Engineer: The target is a DUF2004 domain-containing protein from Bacteroidota, possibly just one domain of it: MEQFELPYFGKVDVDRLTEEQEYMEIDFQGRKVILMWFAEEINETYFQNAKTILDDLDTFDKNNLSLLYQEFDNSEDKTVLEYLEYHLEEMHEKFTKIIGDSSTKSEKTQKLLHALKLKAIAFHDDEIVPDYVLNQEISDQVLGIYINENLEKRIAWES

The starting binder is a nanobody: QVQLQESGGGLVQAGGSLRLSCAASGRYVRVLSMGWFRQAPGKEREFVTAIYGRSGDTNYADSVKGRFTISRDNAKNTAYLQMNSLKPEDTAVYYCAGEVREPYSPRDPHDYWGQGTQVTVSS

Co-folded model of the target and the binder:
């Protein structure tokens, strides 16, 4: 049964998930993070990827944030930059504590970039998707990182 | 924000067919059941059909059995109502209803309703 047991979820039978297993709140770094299970069919590779992720959420989070920081500077795909500039332009007053005394748009967006937090991880048939947000109570805009079976990552701005 | 959106209504001659769709929108919404109700002018809203759970169990009002078929596509969070052998008495506004669990919440599911789509069957 070890191959069907995951941290937080316990023993998982995708045909008979409990309601609690479908939507779980966990404590991560003093914050609530939501684990959401949608997969109806998974293979051994998917299960092992999920286990590796869940065994060390701290490392998973740090690697995802590092990717977001790198993608902020991506001149060919400005998804992360545009997400942050949207919040600066449309919701400036809501983020004054994070922005502080910053004087330039670049400095302000850098401060918002480093304020991104993991909100949720969704487990789909083909992909595992951590969602990153600035403040869910203020903004319904998310940066989703779509991780396929080969652990390749793609970032999308979702609402 | 979870929304249910119907489509596919319109005008059709008696004996004809229409296919209605109802799509639940929202990131990470989980649709547990979906169904159709209808309301003709001057009448109370009545149950037409529903599809439940992962098993896909269905239920039909007697007046539509054998003529209407409900199905769903879980990947698209969409239910379909195939309406065949339509009669003038099928004329009504058709409402989609769904039992949906909202994203980012472990709370119990809520019931949602669409805005309705007009189906008119001429003789």
């Amino acid at each position: 049964m070890e191959q069907f047991e995951l941290p937080y979820f316990g023993k998982v039978d995708v045909d008979r998930l409990t309601e609690e297993q479908e939507y779980m709140e966990i404590d991560f770094q003093g914050r609530k993070v939501i684990l959401m299970w949608f997969a109806e069919e998974i293979n051994e590779t998917y299960f092992q990827n999920a286990k590796t992720i869940l065994d060390d959420l701290d490392t998973f989070d740090k690697n995802n944030l590092s990717l977001l920081y790198q993608e902020f500077d991506n001149s060919e795909d400005k998804t992360v930059l545009e997400y942050l500039e949207y919040h600066l332009e449309e919701m400036h007053e809501k983020f004054t504590k994070i922005i502080g005394d910053s004087s330039t748009k670049s400095e302000k967006t850098q401060k918002l970039l480093h304020a991104l937090k993991l909100k949720a991880i969704a487990f789909h048939d083909d992909e595992i998707v951590p969602d990153y947000v600035l403040n869910q109570e203020i903004s319904d805009q998310v940066l989703g990182i779509y991780i396929n079976e080969n652990l390749e990552k793609r970032i999308a701005w979702e609402s | 924000q979870v929304q249910l959106q119907e489509s596919g209504g319109g005008l059709v001659q008696a004996g004809g067919s229409l296919r209605l769709s109802c799509a639940a929108s929202g990131r990470y919404v989980r649709v547990l059941s979906m169904g159709w109700f209808r309301q003709a002018p001057g009448k109370e809203r009545e149950f037409v059909t529903a599809i439940y759970g992962r098993s896909g169990d269905t239920n039909y009002a007697d007046s539509v059995k054998g003529r209407f078929t409900i199905s769903r596509d879980n990947a698209k969070n969409t239910a379909y109502l195939q309406m065949n052998s339509l009669k003038p008495e099928d004329t009504a506004v058709y409402y989609c209803a769904g039992e949906v669990r909202e994203p980012y919440s472990p709370r119990d599911p809520h019931d949602y309703w669409g805005q309705g789509t007009q189906v008119t069957v001429s003789s």

Where does it sit?

Analyst: Numbering sequentially along each chain, CDR1 lies over target strand residues including M36, A122, H124 and D131, and reaches F38 in a loop. CDR1 and CDR2 both meet the target's helical E22, while CDR3 covers its Y23 and I34. All structures and outcomes here are computed predictions, not laboratory measurements.

Engineer: The first step is R101I/P103M/P106V, in CDR3. R101 rests on target Y23, P106 on Y23 and E25, and P103 has no stable contact. What happens?

Analyst: The predicted effect is negative, so the start remains the running best. The variant cannot be placed reliably, leaving no new contacts to interpret and no way to single out a mutation.

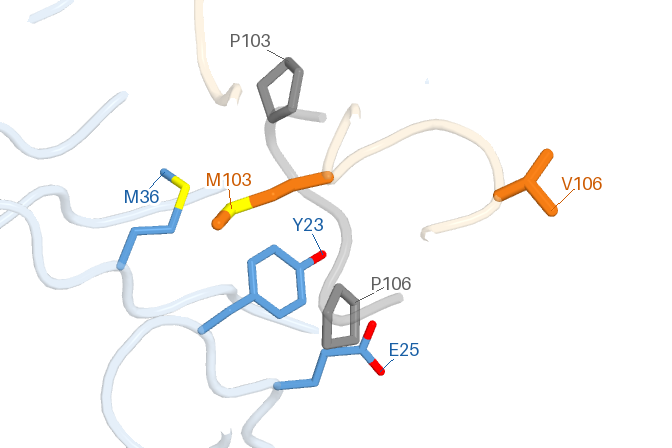
P103M and P106V with target Y23, E25 and M36; old side chains are gray, new ones orange and target residues blue. Dashes in these pictures mark polar contacts in a single prediction; the discussion ignores those that don't recur across predictions.

Engineer: Next is R27F/P103M. In CDR1, R27 forms a salt bridge with target D131, hydrogen-bonds to Y146 and lies against E158.

Analyst: Computed binding is essentially unchanged, and the start stays. F27 meets target V142 and E158, M103 reaches Y23 and M36, and binder R54 gains a hydrogen bond to the target's V14 backbone. The added packing may offset the lost polar bonds.

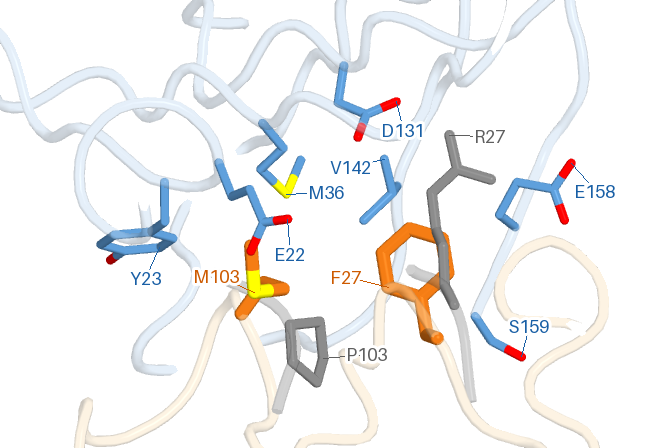
R27F and P103M with target Y23, M36, D131, V142 and E158.

Engineer: What about Y28T/R30P/R54K? Y28 contacts target M36, F38, A122 and H124, and hydrogen-bonds to Y23 and D131. R30 touches F38 and bonds to the W37 backbone, and both arginines pair with E22.

Analyst: This is predicted to impair binding severely, and no dependable pose emerges. Losing a ring and a charge while proline constrains CDR1 could explain it, but the mutations can't be separated.

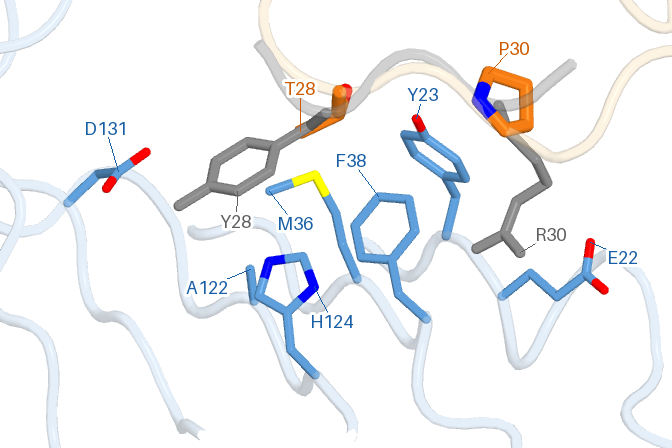
Y28T and R30P, overlaid on the earlier pose, with target E22, M36, F38 and D131.

Engineer: And Y28V/Y104N? Y104, in CDR3, lies across target I34, M36, K119 and A120 and, like Y28, hydrogen-bonds to D131.

Analyst: Computed binding goes down sharply, again with the placement uncertain. Two small side chains probably cannot cover the strand surface that two rings did.

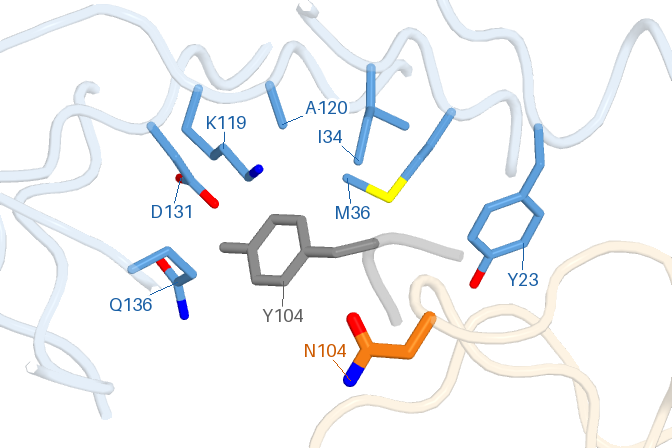
Y104N, overlaid on the earlier pose, with target I34, M36, K119, A120 and D131.

Engineer: Now P106G alone, replacing the proline beside target Y23 and E25.

Analyst: The predicted effect is positive, and this becomes the running best. The G106 backbone hydrogen-bonds to target Y23, and neighboring binder R107 now rests on Y23 and bonds to its backbone. Glycine's flexibility probably lets the loop settle against this strand.

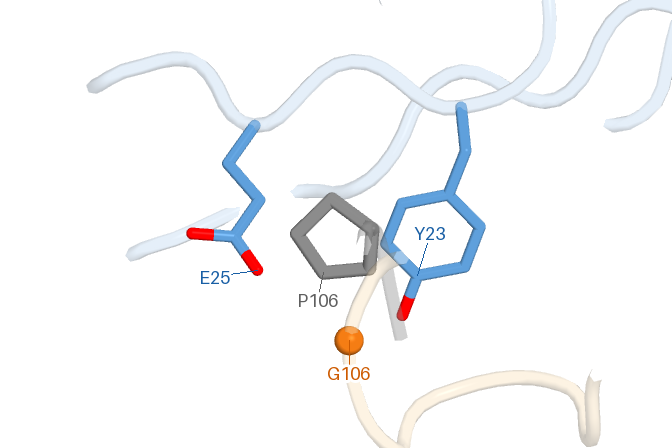
P106G with target Y23 and E25.

Engineer: On that background, R107F. The arginine touches target E20 as well as making those Y23 contacts.

Analyst: It is expected to reduce affinity, so R107 stays. F107 lies along target Y23, M24 and E25, but its ring cannot supply the hydrogen bond. Binder R30 shifts its packing from target E22 to Y23, and R101 loses a salt bridge to E22. That rearrangement may be the cost in this background.

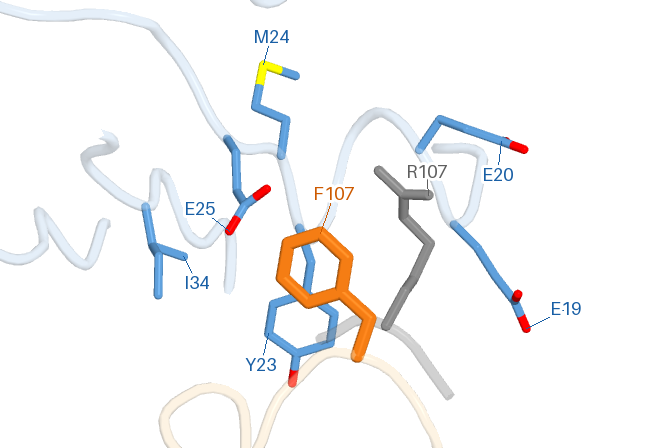
R107F with target E20, Y23, M24 and E25.

Engineer: Then Y28F/R107N? In the running best, Y28 sits against target M36, F38, A122 and H124, and R107 against E20 and Y23.

Analyst: The predicted effect is neutral, and neither is kept. F28 retains those neighbors and adds target V129, while N107 touches only Y23. Binder R30 loses its packing with E22 and its bond to W37. The hydroxyl at 28 looks dispensable here, though opposing effects could be cancelling.

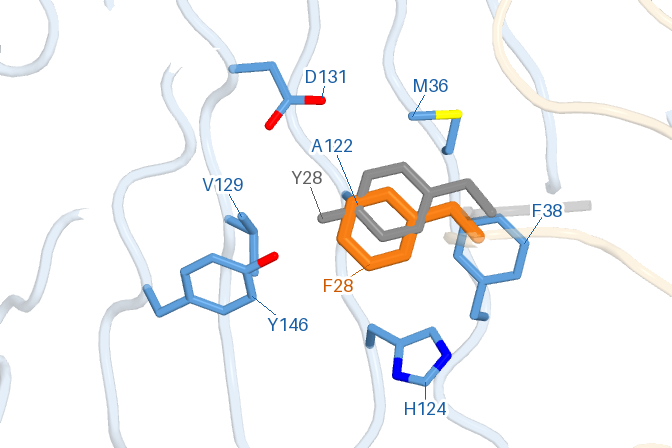
Y28F with target M36, F38, A122, H124 and V129.

Engineer: Next, R54K/S105G/R107L. R54 pairs with target E22, the S105 backbone bonds to Y23, and R107 meets E20 and Y23.

Analyst: Computed binding goes down. K54 only grazes target E22 and its neighbors, G105 makes no lasting contact, and L107 moves to M24 and E25. Binder Y28 and R30 gain contacts with Y23, but R30 loses some with E22, W37 and F38. Several polar links seem to loosen together.

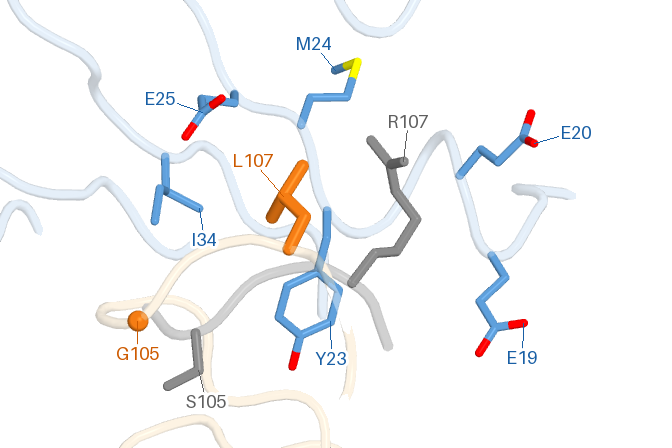
R107L and S105G with target E20, Y23, M24 and E25.

Engineer: What does G106I do, where the glycine backbone bonds to target Y23?

Analyst: It is predicted to impair binding, so glycine stays. I106 rests on target Y23 and E25, much as proline did, without the hydrogen bond. Binder R101 loses its E22 salt bridge and Y104 leaves I34. A bulky side chain here probably keeps the loop from seating closely.

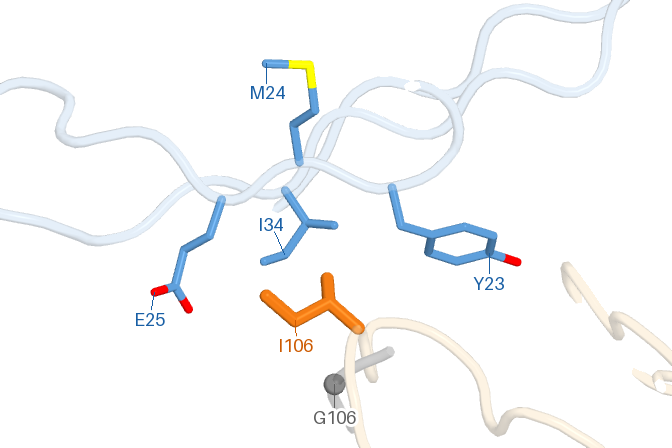
G106I with target Y23, E25 and I34.

Engineer: And R27K/R54L? R27 engages target D131, Y146 and E158, and R54 pairs with E22.

Analyst: The predicted effect is strongly negative, with no trustworthy placement. Leucine cannot form a salt bridge, and lysine has fewer hydrogen-bonding options than arginine. Since R27F was tolerated alongside P103M, I suspect position 54 more, but this step doesn't isolate it.

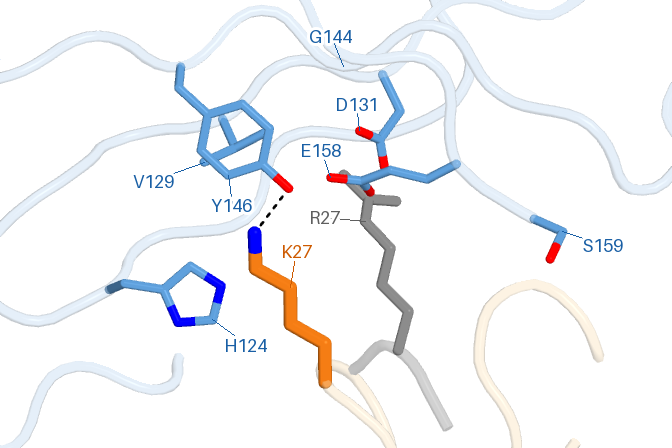
R27K with target D131, Y146 and E158.

Engineer: Now Y28T by itself, where the ring meets target M36, F38, A122 and H124.

Analyst: Computed binding goes down, and tyrosine stays. T28 keeps target M36 and F38 but no longer reaches A122 or H124. Elsewhere, binder Y104 gains target V142, and R107 swaps its Y23 bond for a salt bridge to E19. Threonine appears too short to span this patch.

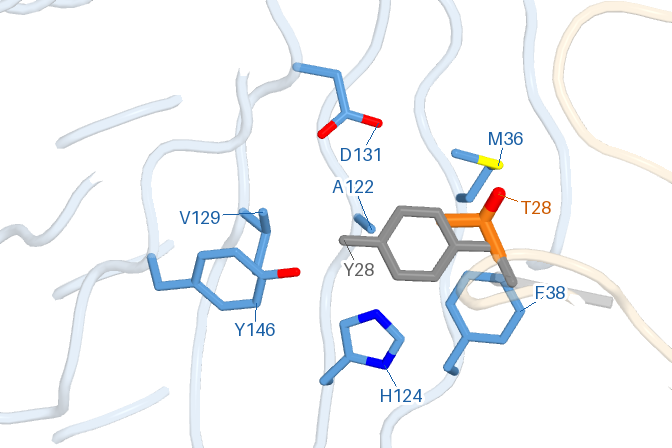
Y28T with target M36, F38, A122 and H124.

Engineer: Then Y28H/R54K/S105D, changing that same ring, the arginine paired with target E22 and the serine bonded to Y23.

Analyst: Together they are expected to enhance affinity, giving a new running best. H28 contacts target M36, F38, A122 and V129 and hydrogen-bonds to H124 and D131. K54 keeps the E22 salt bridge and bonds to the L17 backbone, while D105 only brushes Y23. Framework N74 gains a bond to target E40, although R30 and R107 lose theirs to W37 and Y23. Histidine plausibly suits a patch with both nonpolar and polar partners, but the credit belongs to the set.

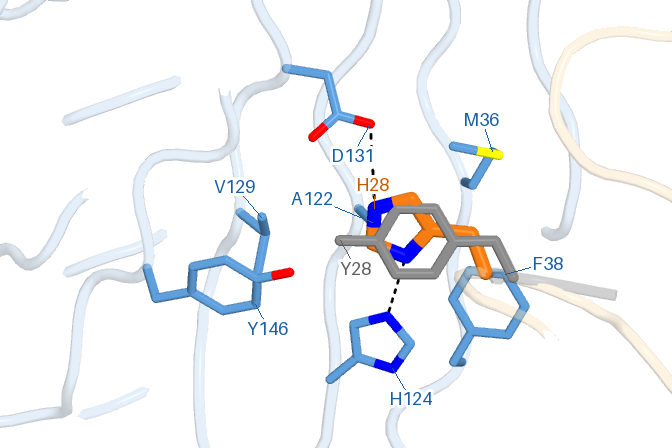
Y28H with target F38, A122, H124, V129 and D131.

Engineer: From there, P103M/R107F. P103 now just skims target M36, and R107 has only faint contact with E20 and Y23.

Analyst: The pair is predicted to improve binding and joins the running best. M103 settles among target I34, M36, A120 and A122, taking over M36 contact from binder H28 and Y104, and F107 lies against E20 and Y23. Flexible, nonpolar methionine suits that hydrophobic surface. Unlike in the earlier R107F step, the arginine has no hydrogen bond left to lose, which may make the ring affordable. Neither mutation is isolated in this background.

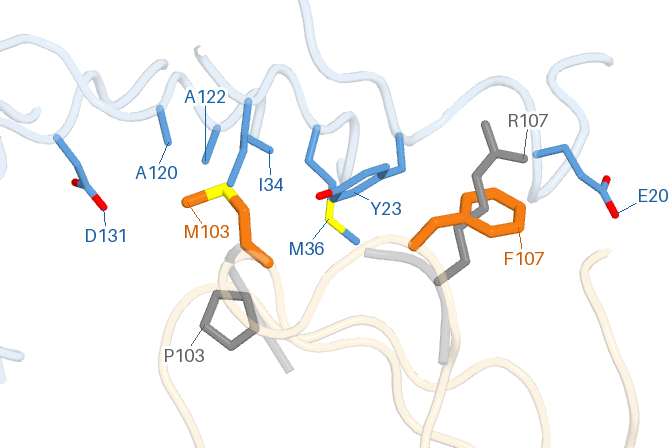
P103M and R107F with target E20, Y23, I34, M36, A120 and A122.

Engineer: What about R30K/Y104D? R30 pairs with target E22 and E40, and both touches F38 and bonds to its backbone. Y104 covers I34, K119, A120 and Q136 and bonds to D131.

Analyst: Computed binding goes down steeply, so both originals stay. K30 keeps target E22 and the F38 packing but loses E40 and the backbone bond. D104 retains only a glancing contact with K119. Lysine bridges fewer partners, and aspartate removes a broad ring while adding negative charge near target D131. Either or both could be responsible.

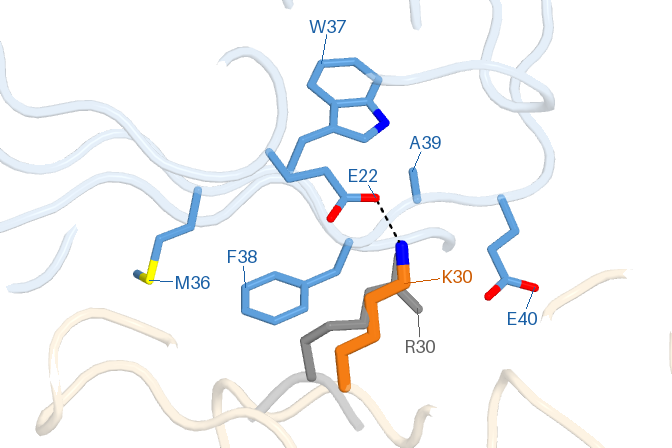
R30K with target E22, F38 and E40.

Engineer: And V29I/K54Q? V29 sits at the edge of target F38. K54 pairs with E22, touches L17 and bonds to the V14 backbone.

Analyst: The predicted effect is negative, and neither is kept. I29 remains marginal, while Q54 trades the lysine's contacts for a hydrogen bond to target E40. Binder R101 picks up an E22 salt bridge but leaves Y23, and F107 leaves E20. The lost charge at 54 is the likelier cause, though V29I may contribute.

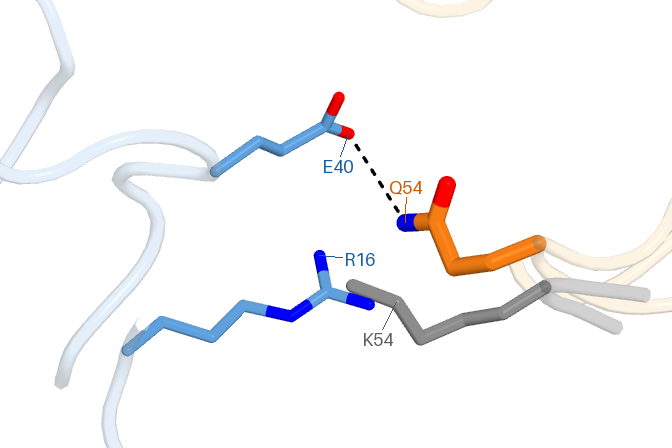
K54Q, with the old binder overlaid on the new pose, beside target R16 and E40.

Engineer: Which design is best overall?

Analyst: The one carrying Y28H/R54K/P103M/S105D/P106G/R107F: QVQLQESGGGLVQAGGSLRLSCAASGRHVRVLSMGWFRQAPGKEREFVTAIYGKSGDTNYADSVKGRFTISRDNAKNTAYLQMNSLKPEDTAVYYCAGEVREMYDGFDPHDYWGQGTQVTVSS

Its predicted binding is far better than the start's, with moderate confidence in the modelled interface.

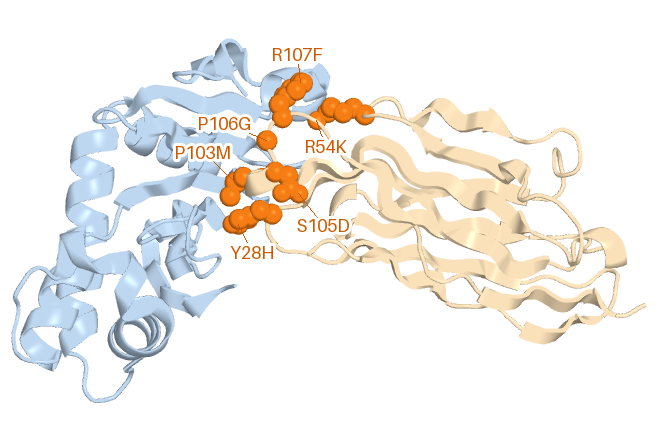
The final complex, target pale blue and binder pale orange, with side chains that differ from the start as orange spheres.

Engineer: So what does this target want from a binder?

Analyst: The predictions favor rings over its strand surface, with positive charges facing the acidic residues around it. At binder 28, that means an aromatic side chain against target F38, A122 and H124, with histidine also bonding to D131. They favor keeping Y104 over target I34 and A120, although it was never changed alone, and methionine at 103 beside M36 as part of a pair. Binder R30 and a basic residue at 54 serve target E22, and R27 pairs with D131 but may be more replaceable. Glycine at 106 appears to let CDR3 approach target Y23, while phenylalanine at 107 depends on its background. The predictions disfavor bulk at 106 and a short side chain at 28 and, from combined mutations only, small polar residues at 104 or an uncharged one at 54.